Interviewer: The target is a bacterial HypC/HybG/HupF family hydrogenase formation chaperone: MCLSIPSQVVELHAGQESVTVDTMGVKRKVSSHLMSEPLALGDYVLIHIGFVMNKIDKADALESLALYQEIVEKLEQEENVS

The starting antibody Fv, numbered sequentially along each chain, is: VH: QVQLQESGPGLVKPSETLSLTCTVSGFSISNAILHWVRQAPGKGLEWLGVIDSSGTTIYNTPFTSRLTISVDTSKNQFSLKLSSVTAADTAVYYCARERIFLLQHWGQGTLVTVSS VL: EIVLTQSPDFQSVTPKEKVTITCRASQSVGDDLHWYQQKPDQSPKLLIKHASTLQSGIPSRFSGSGSGTDFTLTINSLEAEDAATYYCQQTFDYPLTFGQGTKLEIK

Predicted structure:
């Protein structure tokens, strides 16, 4: 996933180097093997498909998520109305 | 309007490589995530793998040694190659676009038959 | 790998009756279970996302419920056009997996 949509860590999978993230209400288990520092519940991260890339600041994450929600709704209208 | 269209040879001989292209339009490929799914005649849906626009892939476990999924953003194309095919690889092959983890838009599918 | 098991595999149904299809996951997928409809010679179409959210443009006679491992798709007054094969799919963990499908036919 080369998207910059922020995700929030909602579960840690001890011993598996993985976390569950929540992206706009959708959960997915992803690898944390590339992280040089531990993740904690509530952390905001950017993900690639299958793994966490890096942490991001909560305020920036929330701002981006609000923007992406608006963009997604607008794009769905445009993509479905032709 | 979002469109996905699979194309490629309809007949492939055993032991050869199956090659398909998914040509996309109506959305930005620069952030696209595309899946390949297949369906053998009379059977259910089988997920093959996913690629993002940077070329990062995840493949379903049985296919890791035979499957290559790639992307060419300049051509609005995604590609699938499956090597060493057998009759068990006969199926309708679909490409499908993911939005926020959901396979929301599907191509019409293309039948590939593996036969000597 | 998360295995999804649907029930029944096949059902012949009278129009206007209620239809219930179940999907059981081998481990919890939270709410990340989705339902697709596939008519003959067509690609799958998303019906229900996130266990219970109706996709835009889908008739209100379709509904979904459940969380964790046990999920249900309900068609609350079957119409002839609903004859199709229905698949559940989870997006929680790789590899993404589908149920084996439930074929509905009209009597």
């Amino acid at each position: 996933m080369c998207l910059s949509i922020p995700s929030q860590v909602v579960e840690l999978h001890a011993g598996q180097e993985s976390v569950t993230v929540d992206t706009m209400g959708v959960k997915r288990k992803v690898s944390s093997h590339l992280m040089s520092e531990p993740l904690a519940l509530g952390d905001y991260v950017l993900i690639h498909i299958g793994f966490v890339m890096n942490k991001i600041d909560k305020a920036d994450a929330l701002e981006s998520l609000a923007l992406y929600q608006e963009i997604v709704e607008k794009l769905e209208q445009e993509e479905n109305v032709s | 309007q979002v469109q996905l269209q699979e194309s490629g040879p309809g007949l492939v001989k055993p032991s050869e490589t199956l090659s398909l292209t998914c040509t996309v339009s109506g959305f930005s490929i620069s952030n696209a995530i595309l899946h390949w799914v297949r369906q053998a005649p009379g059977k259910g849906l089988e997920w093959l793998g996913v690629i993002d626009s940077s070329g990062t892939t995840i493949y379903n476990t049985p296919f890791t040694s035979r499957l290559t999924i790639s992307v060419d953003t300049s051509k609005n194309q995604f590609s699938l190659k499956l090597s060493s095919v057998t009759a068990a690889d006969t199926a309708v092959y679909y490409c499908a676009r993911e939005r926020i983890f959901l396979l929301q838009h599907w191509g019409q599918g293309t039948l590939v038959t593996v036969s000597s | 790998e998360i295995v999804l098991t649907q029930s029944p595999d096949f059902q012949s149904v009278t129009p206007k009756e209620k239809v219930t299809i179940t999907c059981r996951a081998s481990q919890s997928v939270g709410d990340d279970l989705h339902w697709y409809q596939q008519k003959p010679d067509q690609s799958p179409k998303l019906l229900i996302k996130h266990a219970s959210t109706l996709q835009s443009g889908i008739p209100s006679r379709f509904s979904g419920s459940g969380s964790g491992t046990d999920f249900t798709l309900t068609i609350n007054s079957l119409e002839a056009e609903d004859a199709a094969t229905y698949y559940c799919q989870q997006t929680f963990d790789y590899p993404l997996t589908f149920g084996q499908g439930t074929k509905l036919e009209i009597k």

Designer: Every structure and every effect on binding described here comes from computation, not from an experiment.

Interviewer: What does VH I33N+E98W do?

Designer: It is predicted to be very harmful. Originally VH I33 rests against target I49, and VH E98 forms a salt bridge with target R28. The edited antibody has no reliable placement on the target, so its contacts cannot tell us which edit matters.

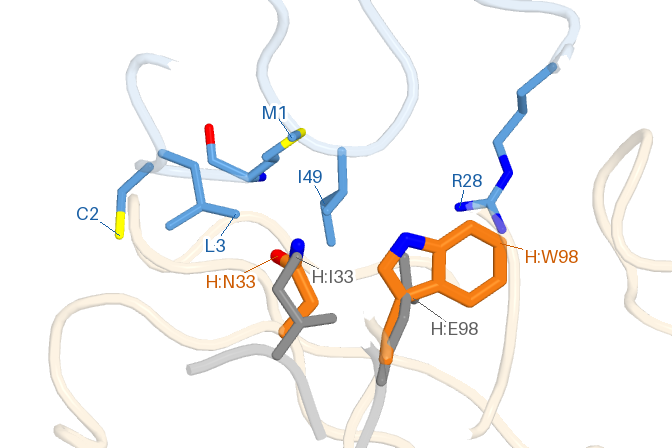
VH I33N+E98W overlaid on the earlier pose near target M1, C2, L3, R28 and I49, with old side chains gray, new ones orange and target residues blue. The close-ups each come from a single predicted structure, whose polar contacts are dashed; a bond that most other predictions lack is treated as absent in the text.

Interviewer: And VH D52L+R97H, also from the starting design?

Designer: Predicted affinity decreases sharply. VH D52 normally hydrogen-bonds to target H48, and VH R97 pairs with target E79. Leucine cannot make that hydrogen bond and histidine is mostly uncharged, but with no dependable pose the cause stays uncertain.

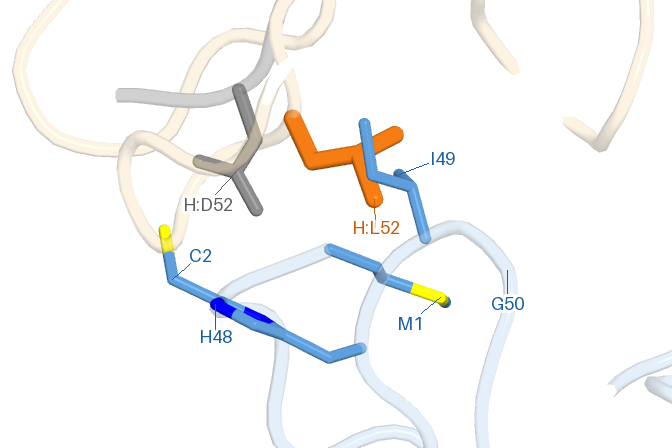
VH D52L overlaid on the earlier pose near target H48, I49 and G50.

Interviewer: How about VH I58Q + VL Y94D?

Designer: The pair is predicted to be harmless, without displacing the starting design. VH Q58 still touches target I49, and VL D94 replaces tyrosine's hydrogen bond and packing with a salt bridge to the same target R28. VH E98 and F101 lose their polar links to that arginine, which may offset the gain.

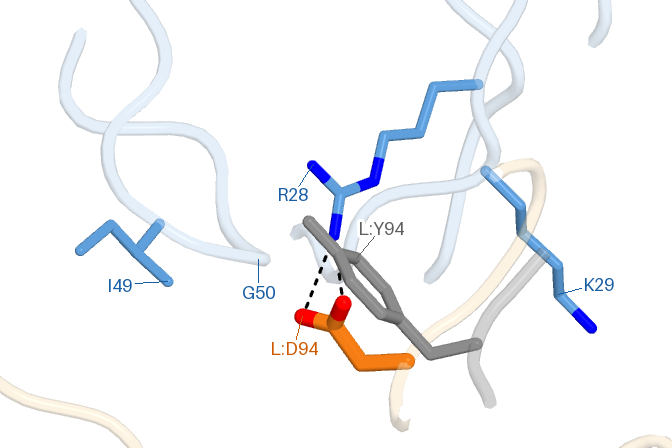
VL Y94D beside target R28, K29, I49 and G50.

Interviewer: What happens with VL G30S+D32N?

Designer: The modelled interface improves, and this becomes the current lead. VL S30 reaches target K27, where glycine has no consistent contact. VL N32 keeps the hydrogen bond to that lysine's backbone, though it stops packing against it. Target R28 gains contact with VL F92 and loses a hydrogen bond to VH F101. A closer VL fit may explain the result.

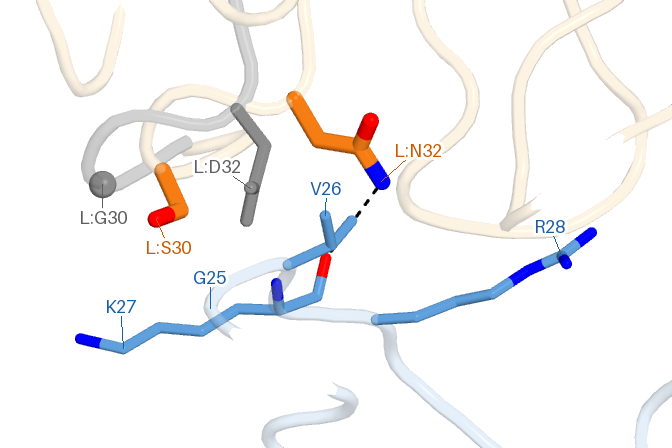
VL G30S+D32N along target G25, V26, K27 and R28.

Interviewer: Suppose we add VH S53D+T56I.

Designer: Predicted affinity is about unchanged, so neither edit stays. Where serine only grazes target C2, VH D53 hydrogen-bonds to the backbone of target M1 and C2. VH I56 still lies against target H48 and I49 but lacks threonine's hydrogen bond, and VH R97 loses its salt bridge. The changes seem to cancel.

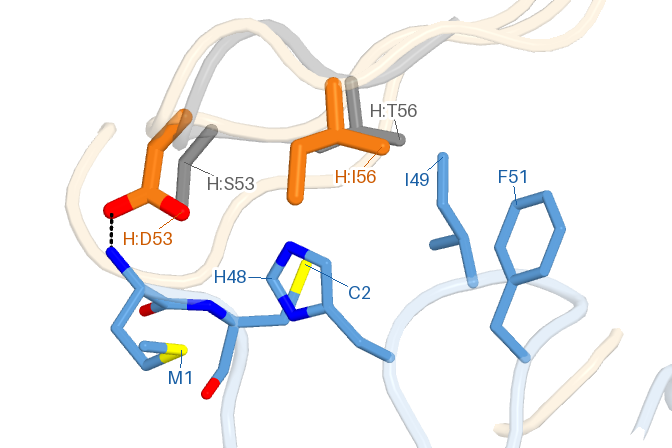
VH S53D+T56I with target M1, C2, H48, I49 and F51.

Interviewer: What about VH H105N + VL Y94V?

Designer: The modelled interface deteriorates. VL Y94 hydrogen-bonds to target R28 and lies against it and target G50, whereas valine hardly reaches the arginine. VH N105 gives up only a faint contact with target E79. Losing the tyrosine is a plausible cause, but the edits are not separated.

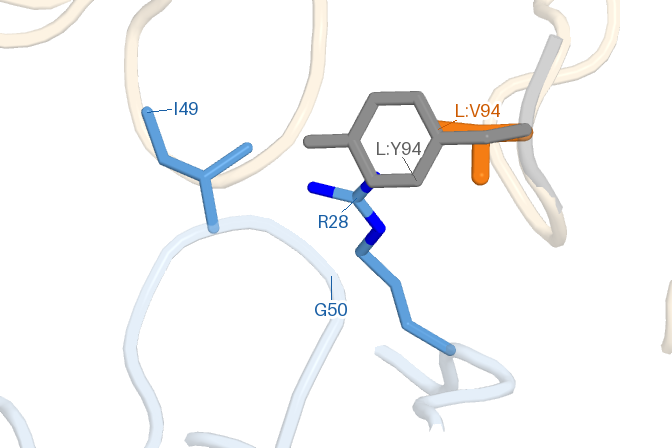
VL Y94V near target R28, I49 and G50.

Interviewer: How does VH N31Y + VL S30D fare?

Designer: It is predicted to be harmless, and the current lead stands. VH Y31 gives up a hydrogen bond to the backbone of target L3 while extending its packing to target I71. VL D30 largely slips away from target K27, despite their opposite charges.

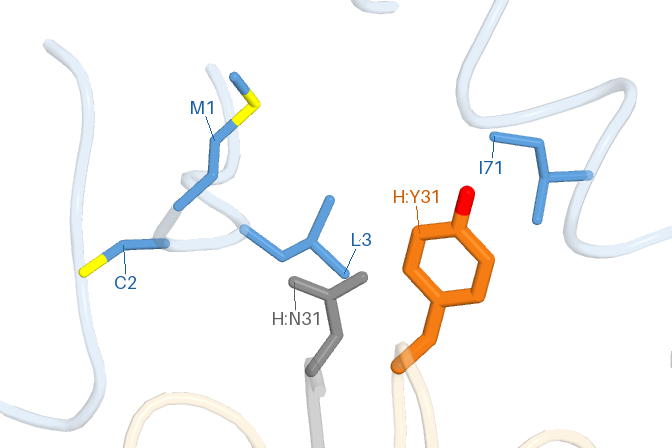
VH N31Y with target M1, C2, L3 and I71.

Interviewer: And VH I100F + VL T91S?

Designer: Predicted affinity increases greatly, and both edits carry forward. VH I100 contacts target V72, while the larger phenylalanine also reaches L75 on the same target helix. VL S91 loses a backbone hydrogen bond to target R28. Elsewhere, VH Q104 and VL S56 gain hydrogen bonds to target E79 and N80, while VH R97 and E98 lose their salt bridges. Covering more hydrophobic surface may help, though neither edit is isolated.

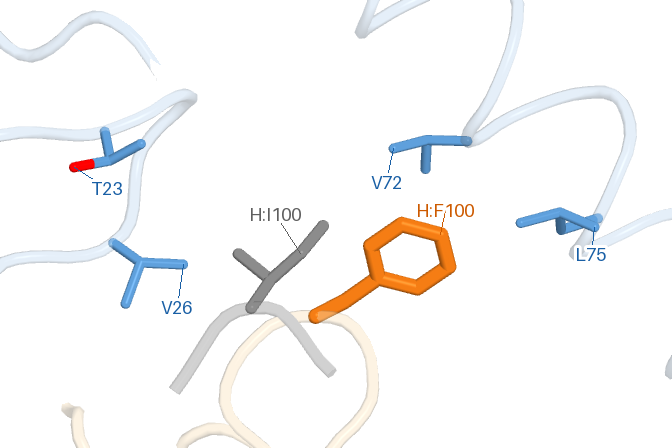
VH I100F among target T23, V26, V72 and L75.

Interviewer: What comes of VH N31I + VL S30E?

Designer: The modelled interface holds level, so the pair is left behind. VH I31 swaps a hydrogen bond to the backbone of target M1 for nonpolar contact with target L3. VL E30 still touches target K27, but sits near the like charge of target E11.

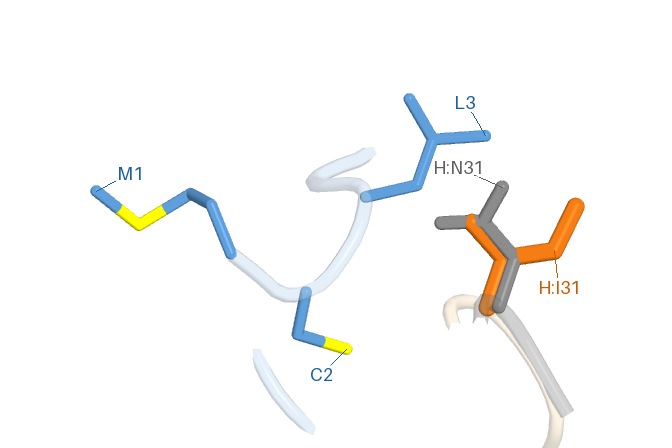
VH N31I beside target M1, C2 and L3.

Interviewer: And VH N31T + VL S30D at those positions?

Designer: Predicted affinity hardly moves, and the current lead remains. VH T31 loses the bond to target M1 with no steady replacement. This time VL D30 does form a salt bridge with target K27, yet the pair brings no net benefit.

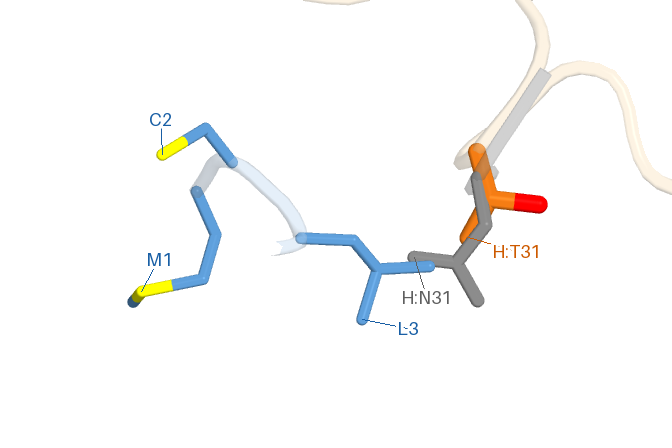
VH N31T beside target M1, C2 and L3.

Interviewer: What does VH R99I do alone?

Designer: It is predicted to be helpful and joins the current lead. The arginine only brushes target L75 and E79, whereas isoleucine settles against that leucine, probably a better match for a nonpolar patch. The pose also shifts. VH Q1 and V2 engage the target's tail at E78, E79 and V81, VH F100 leaves target L75, and the hydrogen bonds from VH Q104 and VL S56 to the tail disappear. The benefit may therefore extend beyond one side chain.

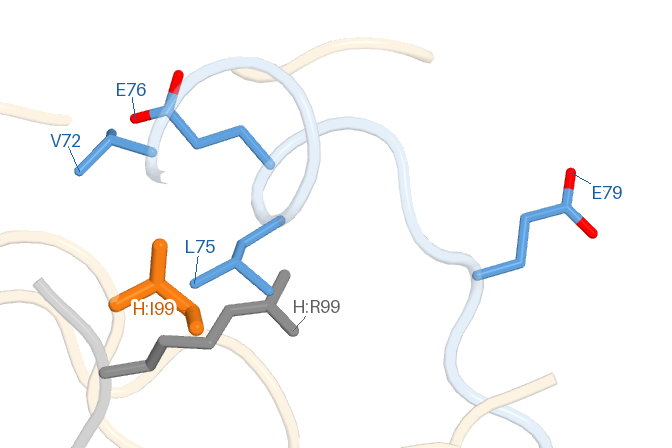
VH R99I with target V72, L75, E76 and E79.

Interviewer: How about VL N32I?

Designer: Predicted affinity decreases. Isoleucine touches target V26, but cannot make asparagine's hydrogen bond to the backbone of target K27. VL S30 also loses that lysine, and VL K49 its salt bridge with target E76. This target strand appears to prefer a polar partner here.

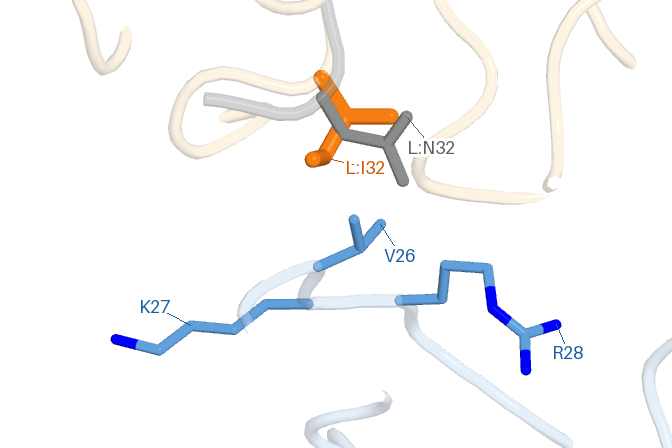
VL N32I along target V26, K27 and R28.

Interviewer: And VH D52P?

Designer: That edit is predicted to be harmless, though it is not kept. Proline retains contact with target I49 but loses the hydrogen bond to target H48, and VH T56 lets go of both residues. Those bonds look dispensable in this design.

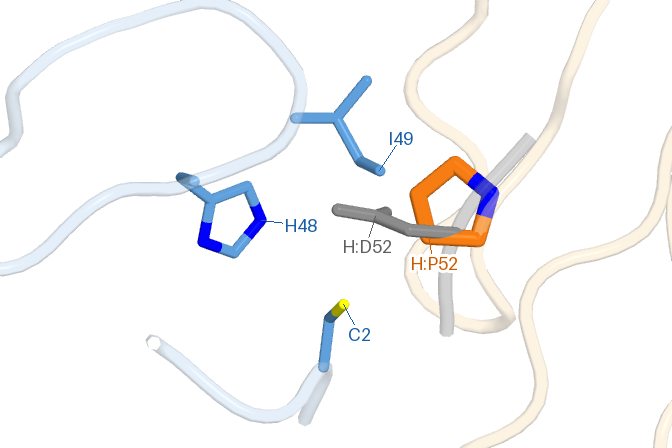
VH D52P near target C2, H48 and I49.

Interviewer: What is the effect of VH S30G+I33V?

Designer: The modelled interface is much the same, so the current lead stays. VH position 30 only skims target M1 either way. VH V33 preserves the contact with target I49, suggesting that a smaller branched side chain suffices.

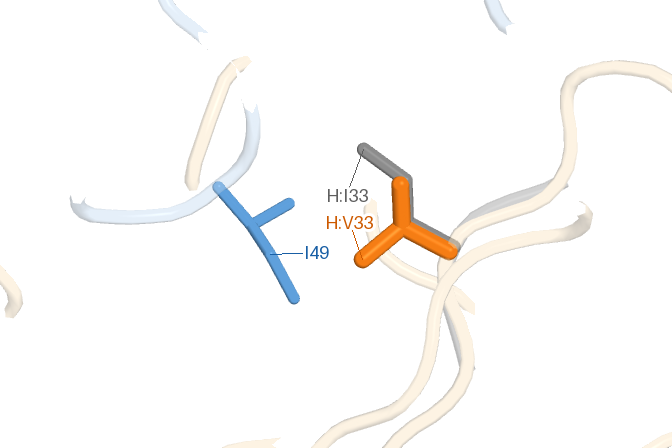
VH I33V beside target I49.

Interviewer: What happens with VH L102V+Q104L?

Designer: The modelled interface improves, and both edits are retained. VH V102 drops a marginal contact with target E76, while VH L104 packs against that glutamate in place of glutamine's hydrogen bond to its backbone. Farther off, VL N32 gains contact with target V26, and VL Y94 regains its packing and hydrogen bond with target R28. Better seating of VL may contribute, but I cannot credit either edit alone.

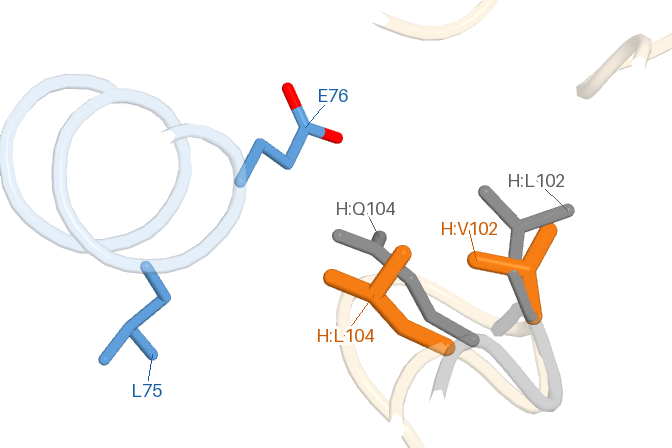
VH L102V+Q104L near target L75 and E76.

Interviewer: How does VH N31D + VL S56R compare?

Designer: Predicted affinity stays about level, and neither edit is adopted. Faint contacts become firmer, VH D31 with target M1 and VL R56 with target Q77. Meanwhile VH D52 and T56 lose contacts with target H48, perhaps balancing the gains.

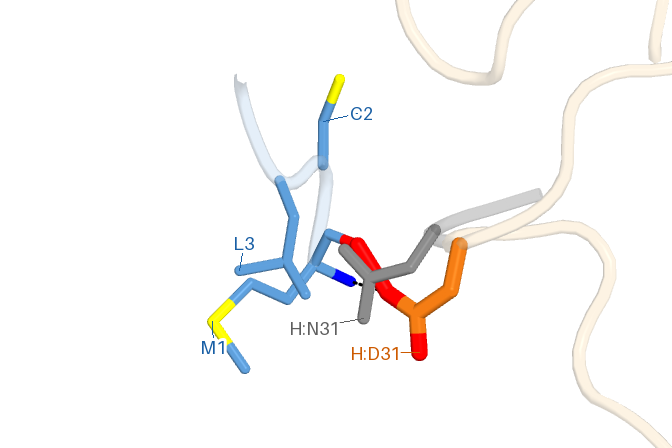
VH N31D with target M1, C2 and L3.

Interviewer: And VH S54D+F101W?

Designer: The pair is predicted to be harmless, leaving the current lead in place. VH D54 keeps the hydrogen bond to target H48 and adds contact with target C2. VH W101 retains target T23, V26 and R28 and also reaches I5 and I47. The contacts do not explain why this extra packing yields no gain.

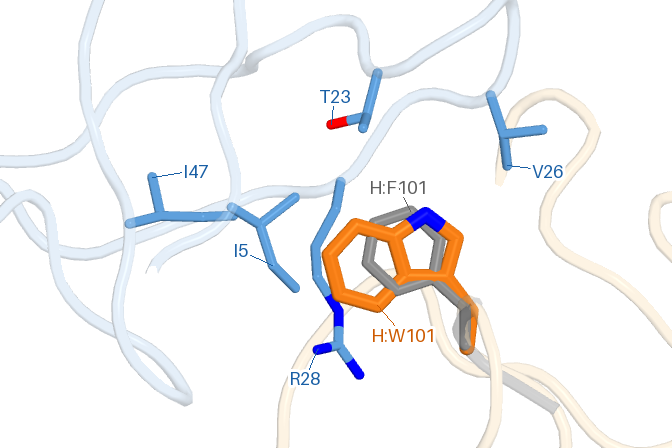
VH F101W among target I5, T23, V26, R28 and I47.

Interviewer: What about VL S30D+F92D?

Designer: The modelled interface deteriorates severely. VL F92 spreads across target T20, K27, R28 and K29, with a hydrogen bond between its backbone and that of target K29. Both new aspartates make only glancing contact, and VL D93 and Y94 lose packing too. Since VL S30D is tolerated in other pairs, losing the ring is the likelier cause. Opposite charge seems a poor substitute for packing on this basic strand.

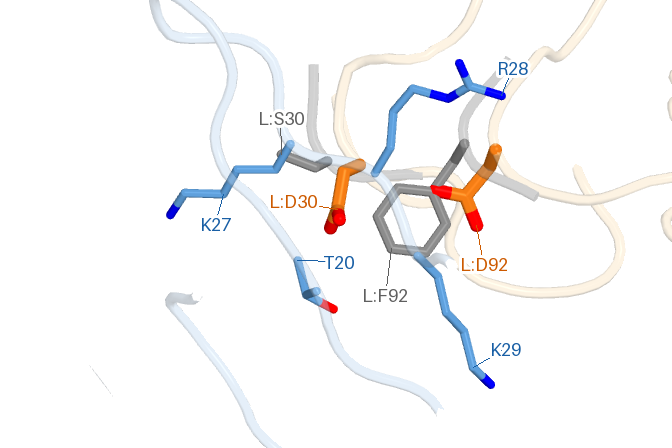
VL S30D+F92D with target T20, K27, R28 and K29.

Interviewer: Which design is best overall?

Designer: The current lead, carrying VH R99I+I100F+L102V+Q104L and VL G30S+D32N+T91S. Its predicted affinity is far above the starting design's, and its interface is modelled with confidence. Its sequence is: VH: QVQLQESGPGLVKPSETLSLTCTVSGFSISNAILHWVRQAPGKGLEWLGVIDSSGTTIYNTPFTSRLTISVDTSKNQFSLKLSSVTAADTAVYYCAREIFFVLLHWGQGTLVTVSS VL: EIVLTQSPDFQSVTPKEKVTITCRASQSVSDNLHWYQQKPDQSPKLLIKHASTLQSGIPSRFSGSGSGTDFTLTINSLEAEDAATYYCQQSFDYPLTFGQGTKLEIK

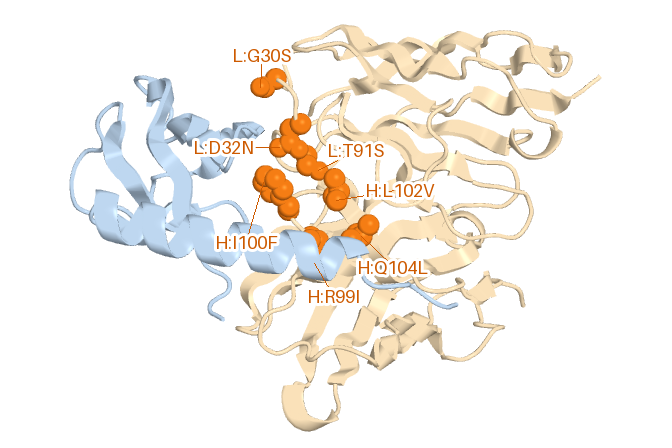
The whole final complex, with the target pale blue, the binder pale orange and side chains that differ from the start as orange spheres.

Interviewer: So what does this target want from a binder?

Designer: The predictions favor a hydrophobic third VH loop. VH I99 meets target V72 and L75, VH F100 spans target T23, M24, V26 and V72, and VH L104 lies against target E76. Either phenylalanine or tryptophan serves at VH 101.

Along the target strand from V26 to K29, they favor an aromatic at VL 92, a hydrogen-bonding side chain at VL 32, and a polar partner for target R28 at VL 94, such as tyrosine or aspartate. Target I49 accepts isoleucine or valine at VH 33, while VH 31 and VL 30 appear permissive.

They argue against isoleucine at VL 32 and, less directly because the edits come in pairs, aspartate at VL 92 or valine at VL 94. They also disfavor VH I33N+E98W and VH D52L+R97H. Overall, they favor nonpolar coverage and preserved hydrogen bonds to the target strand over added charges.